# Minibinder replacements against the FAD-binding domain of cytochrome b5 reductase 4

The target was the FAD-binding FR-type domain of human cytochrome b5 reductase 4.

Target sequence: LYYRKCQLISKEDVTHDTRLFCLMLPPSTHLQVPIGQHVYLKLPITGTEIVKPYTPVSGSLLSEFKEPVLPNNKYIYFLIKIYPTGLFTPELDRLQIGDFVSVSSPEGNFKIS

Starting binder sequence: QRKLSLMEIIKAIAREYLRSQGFNPEEMSDLDILRKFREIGFPYMNNFGPEMIDEAIEEAKRQ

Structure prediction before any mutation:
Amino acid sequence: LYYRKCQLISKEDVTHDTRLFCLMLPPSTHLQVPIGQHVYLKLPITGTEIVKPYTPVSGSLLSEFKEPVLPNNKYIYFLIKIYPTGLFTPELDRLQIGDFVSVSSPEGNFKIS
Amino acid sequence: QRKLSLMEIIKAIAREYLRSQGFNPEEMSDLDILRKFREIGFPYMNNFGPEMIDEAIEEAKRQ
Repeated sequence: LYYRKCQLISKEDVTHDTRLFCLMLPPSTHLQVPIGQHVYLKLPITGTEIVKPYTPVSGSLLSEFKEPVLPNNKYIYFLIKIYPTGLFTPELDRLQIGDFVSVSSPEGNFKIS
Repeated sequence: QRKLSLMEIIKAIAREYLRSQGFNPEEMSDLDILRKFREIGFPYMNNFGPEMIDEAIEEAKRQ
């Protein structure tokens, strides 16, 4: 899988354990995720790399709830629950604004049907 | 800066996904939307698990 480093530009608390993350694609990168397809997020954790799939939330959906919403061709949003005993989501939640997350190309329906 | 409602966001996600799968959520009740999303919404279950969808269904039953 090809991964690109995306920068965390916002992390909003929706609830005490659920976050809305916004990641920015690198310059000159174009990535569109069809609705219902997932990407893999990759983080370095304890001397290895852990990979988990997540399905983005479209910017047009979010425009009903927040302003401004950043363009889908450069920004990707995720609604993610943080599981305190999990291996991945607590480390995702520890990221600071400006930190990077590796993001794959989209997968999903291509392999199922 | 606005505090987002989790249940409203989950309902919006469910509507968007159902549209992409050929359903017409504008002709469905919230409960029917959430139940269908619980059945076919597996791409989102890594994000927040089926338990949050189940909670939304129970809340919709009380309304």

All structures and effects on binding described here were computed, not measured.

## The contacts around target K81 and F65

E8N+F42R+M52D scored below the starting sequence, which remained the parent. In binder helix 4, D52 added a salt bridge to target K81, while N8 kept the glutamate's contact with target F65 and position 42 stayed off the interface. Binder L4 and I13 lost their contacts with target V14 and V57, respectively, a nonpolar loss that may have outweighed the new charge pair.

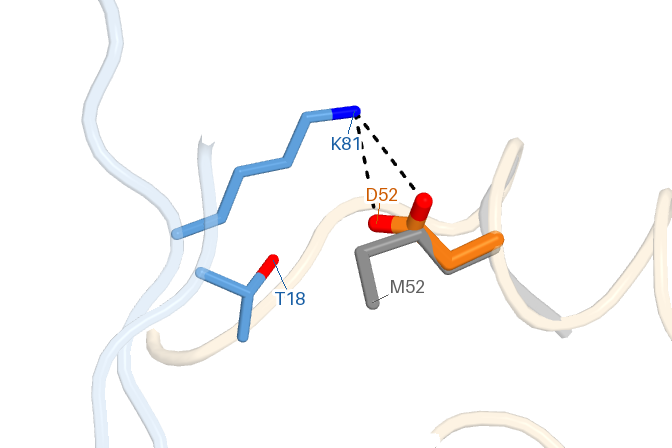
M52D beside target T18 and K81, with the old side chain gray, the new one orange and target residues blue. These views use one predicted model apiece and draw its polar contacts as dashes; the description keeps to bonds found in a majority of the models.

I9L+N46Q+M52D scored level with the parent sequence and was not kept. In binder helix 1, L9 reached target V14 and L79 as well as F65. Binder Q46 lay against target P53, as the asparagine had, and D52 again paired with target K81. Binder L6 and I13 lost contact with target V14 and V57, possibly offsetting the gains.

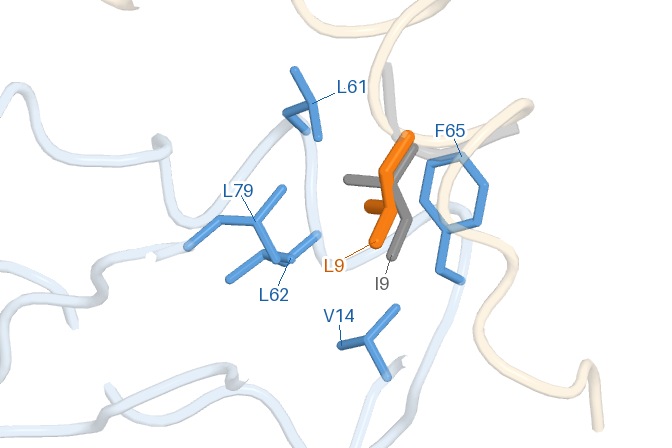
I9L among target V14, L61, L62, F65 and L79.

L4M was slightly favored by the calculation and became the parent sequence. In the binder's N-terminal loop, leucine had touched target V14 and F65, whereas methionine touched only F65. The contacts did not explain the gain.

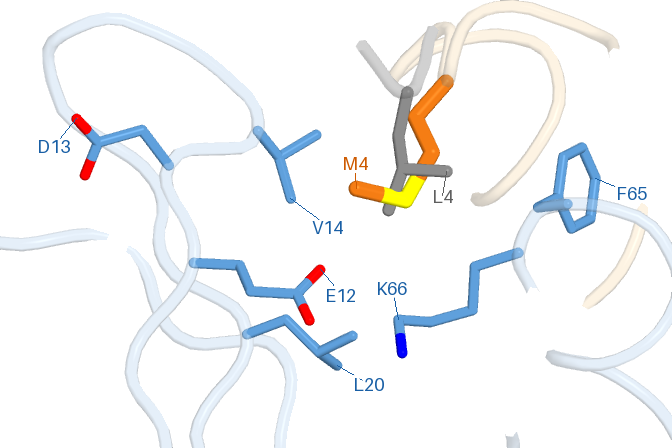
L4M with nearby target residues, including V14, L20, F65 and K66.

## Binder helices 1 and 3

I9L+N46Q scored about the same as the parent sequence and was set aside. Binder L9 added target L79 to its F65 contact, and Q46 stayed against target P53. Elsewhere, binder M4 gained target L20 while I13 lost target L61, suggesting an even trade of hydrophobic contacts.

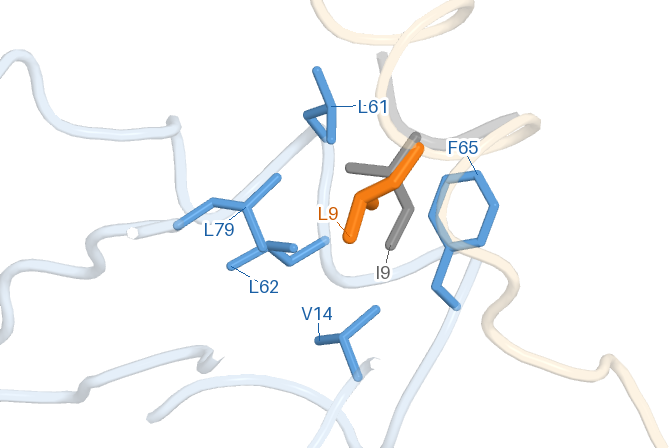
I9L and target V14, L61, L62, F65 and L79.

I9L+N46Q+A56V scored above the parent sequence, and all three replacements were carried forward. Binder position 9 exchanged target F65 for V14 and L79, and binder Q46 added a hydrogen bond to target T55. Only A56V separated this design from the previous one, yet neither residue at that helix 4 position touched the target steadily. The larger valine may have acted indirectly, through packing within the binder.

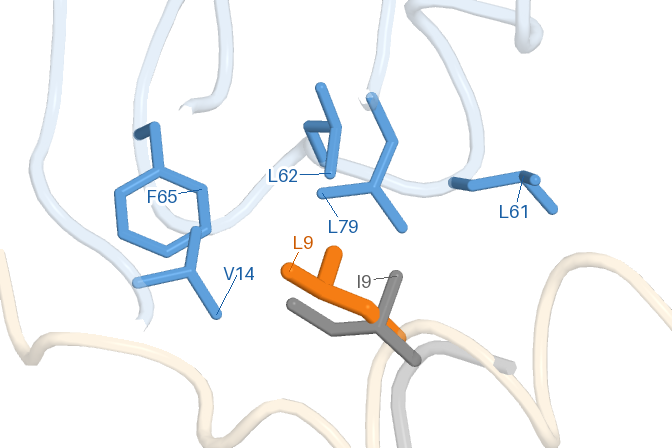
I9L shown with target V14, L61, L62, F65 and L79.

The calculation disfavored I13M+P43T, and the pair was dropped. Binder M13 kept target L61 but lost V57. In helix 3, binder P43 had rested on target G36 and T55, with a hydrogen bond from its backbone to T55; threonine still bonded to T55 but leaned on target H38. The binder also shifted on the target, so one or both original side chains may have helped seat it.

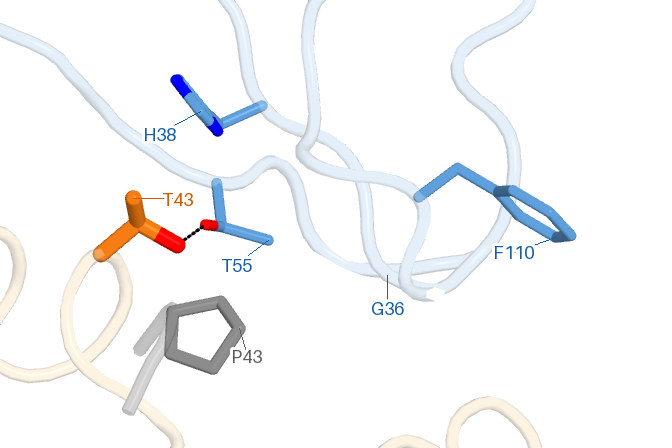
P43T near target G36, H38, T55 and F110.

E8N+M45R+P50L was favored and became the parent sequence. Binder N8 touched target F65, which E8 had no longer done steadily, while positions 45 and 50 made no lasting contact before or after. New hydrogen bonds joined binder Q1 to the backbone of target K66, and the backbone of binder G49 to target Y83. These may have contributed, but the gain could not be assigned to any one replacement.

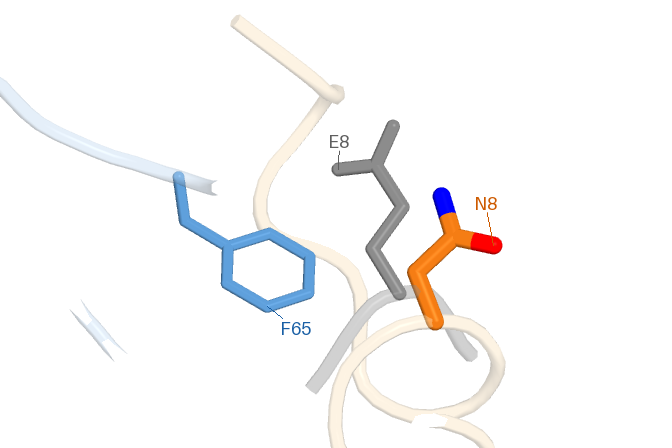
E8N next to target F65.

## The interface rim and the hydrophobic patch

F42H left the score essentially unchanged and was not retained. Neither ring at this binder helix 3 position engaged the target steadily. Binder Q21 picked up contacts with target F110 and K111, including a hydrogen bond to the F110 backbone, without any predicted benefit.

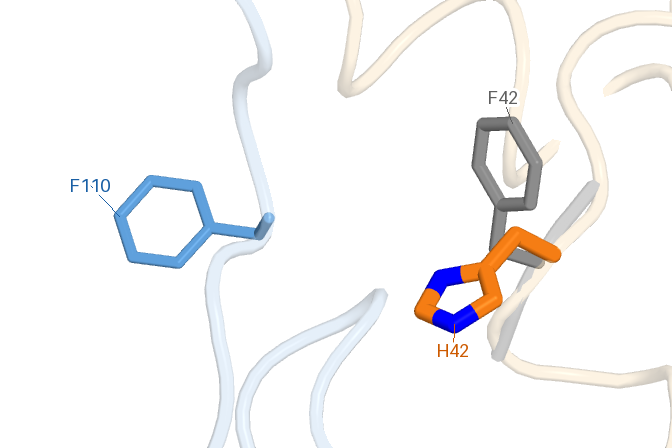
F42H with target F110.

M4L+L9I+Q46P scored on a par with the parent sequence, which stayed in place. Binder L4 lost target L20 and K66, I9 lost target V14, and P46 lost target Y54. Their contacts with target F65, L79 and P53 survived, and new ones elsewhere, such as binder M52 against target T18, may have compensated.

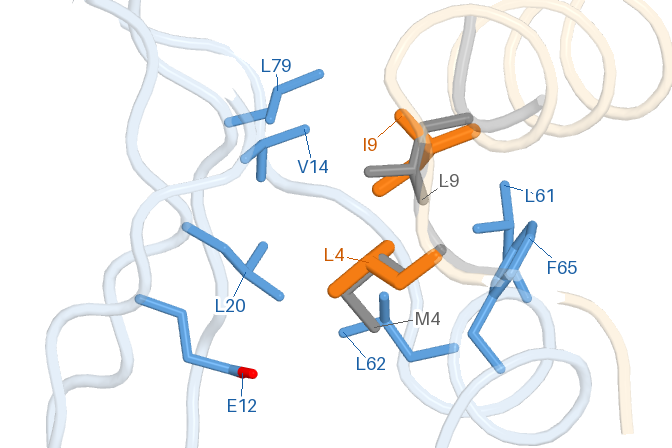
L9I and M4L amid target residues including V14, L20, L61, F65 and L79.

S5T+E26D scored slightly above the parent sequence and took its place. Both positions lay in binder loops: T5 only grazed target V14, as serine had, and position 26 had no stable contact with either side chain. The contacts offered no reason for this small gain.

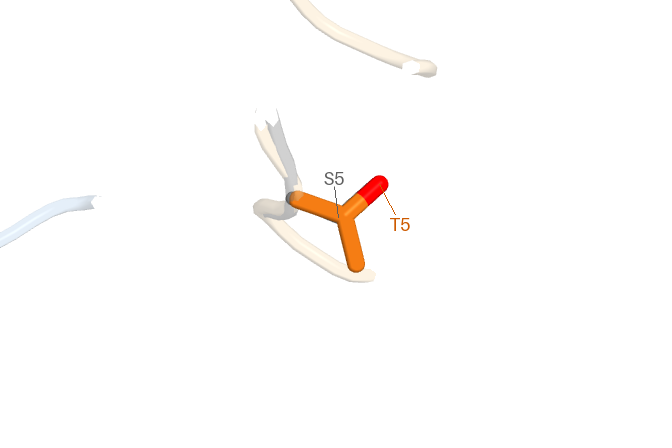
S5T, with no target residue close enough to be drawn.

## The target's E64–E67 segment and the surface around T55

R2F+I13Y+N47Q scored far below the parent sequence and was discarded. Binder R2 had held target E64 through a salt bridge and a backbone hydrogen bond; F2 lost both and lay against target V14, L62 and F65. The bulkier binder Y13 left target V57 and L61 for I35, T55 and P56, while binder Q47 preserved the asparagine's hydrogen bonds. The binder moved, and its Q1 let go of target F65 and K66. Lost charge pairing and crowding at position 13 were both plausible causes, though neither was isolated.

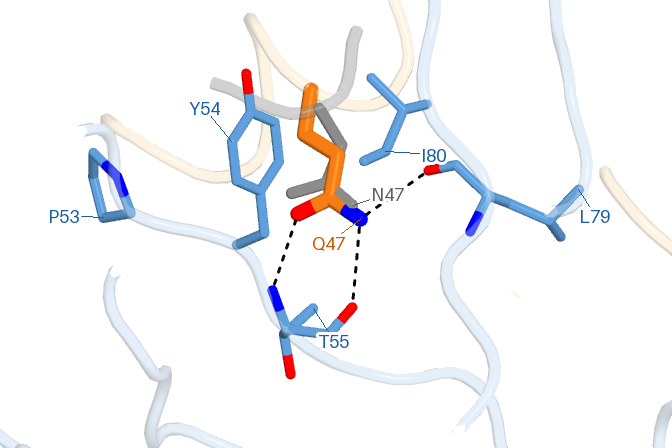
N47Q among target P53, Y54, T55, L79 and I80.

Q1R+R2K+P43L was disfavored, leaving the parent sequence unchanged. Binder K2 retained the arginine's contacts, and R1 formed a salt bridge with target E67 while trading a hydrogen bond to the target K66 backbone for one to S63. Binder L43 kept its backbone bond to target T55, but its packing moved from T55 toward Q37 and H38. The losses of binder I13 against target V57 and binder Q46 against target Y54 suggested that helices 1 and 3 sat less well.

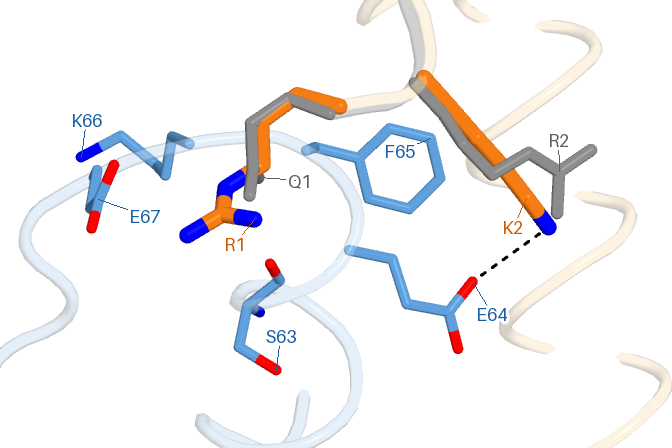
Q1R and R2K along target S63, E64, F65, K66 and E67.

N8L scored below the parent sequence and was not adopted. Both side chains touched target F65, but with leucine, binder Q1 lost target F65 and K66, including its hydrogen bond to the K66 backbone. Greater hydrophobicity beside the aromatic ring therefore did not help, perhaps because the small polar asparagine better accommodated the binder's N-terminus.

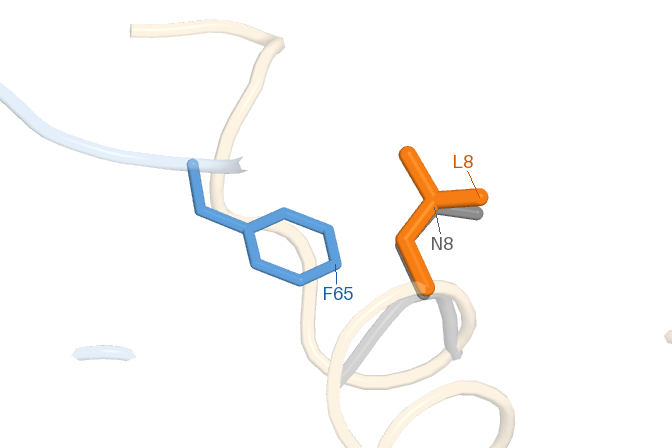
N8L beside target F65.

A12R+E51W was disfavored by the calculation and dropped. Binder R12 gained a salt bridge to target E64 but gave up the alanine's contact with target L61. Binder E51 had formed a salt bridge with target K81 and a hydrogen bond with Y83, whereas the uncharged tryptophan merely brushed K81. Binder Q1 again lost target F65 and K66, and either replacement could have been responsible for the decline.

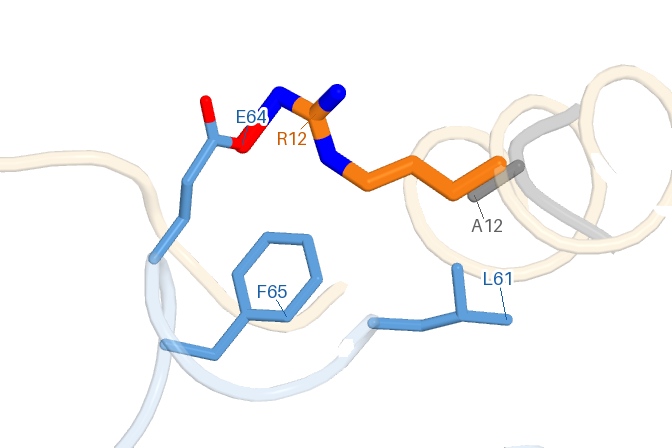
A12R facing target L61, E64 and F65.

L9M+A12M+Q46M scored below the parent sequence and was left behind. Binder M9 gained target L20 and E64 but lost L79, binder M12 swapped target F65 for E64, and binder M46 added target K52. Binder Q1 once more parted from target F65 and K66. The longer side chains may have gained their reach at the expense of the existing fit.

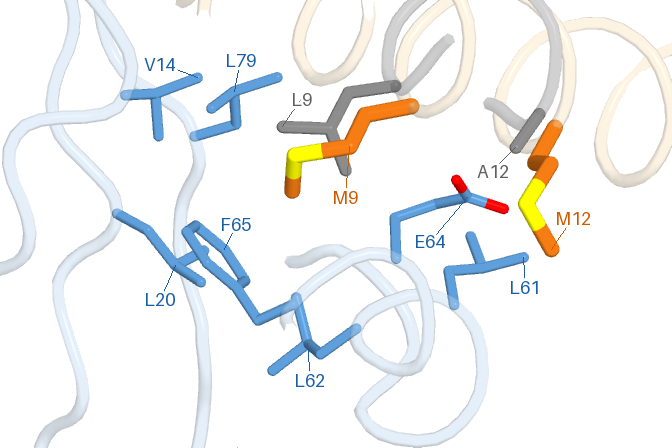
L9M and A12M with target V14, L20, L61, L62, E64, F65 and L79.

## The whole interface

The best design came from the S5T+E26D step and carried L4M+S5T+E8N+I9L+E26D+M45R+N46Q+P50L+A56V. It scored far above the starting sequence, and its interface was predicted with confidence.

Final binder sequence: QRKMTLMNLIKAIAREYLRSQGFNPDEMSDLDILRKFREIGFPYRQNFGLEMIDEVIEEAKRQ

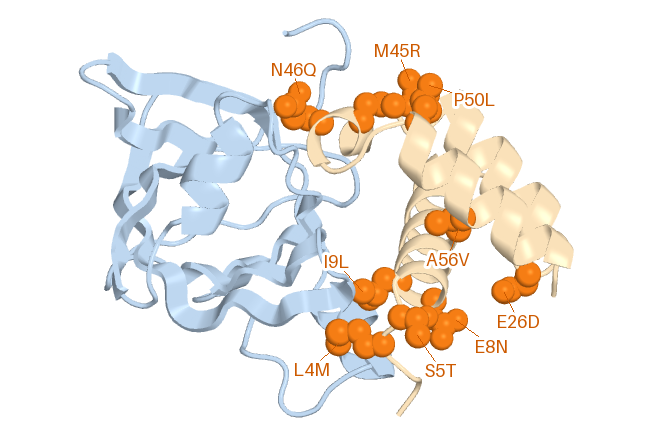
The whole final complex, with the target pale blue, the binder pale orange and side chains that differ from the start as orange spheres.

The predictions favored a binder that covered target V14, L20, V57, L61, F65 and L79 with nonpolar side chains, here binder M4, L6, L9, a small A12, I13 and F48. At the adjoining edge, they favored asparagine over leucine at binder position 8, with binder Q1 hydrogen bonded to target K66 and E67, and a positive binder R2 paired with target E64.

Across the site, the favored designs kept binder P43 against target G36 and T55, N47 hydrogen bonded to the backbone of target T55, L79 and K81, and an acidic E51 beside target K81 and Y83. Binder E16 hydrogen bonded to target S58 but was never varied. Most of these preferences were inferred from retained contacts or combined replacements, and valine at binder position 56 showed that a residue outside the interface could also help the score.

The predictions argued against designs with longer or bulkier side chains at binder positions 12 and 13, without P43 or E51, or with the N-terminus pulled away from target F65 and K66. An added salt bridge was not enough to make a design favored when existing contacts were lost along with it.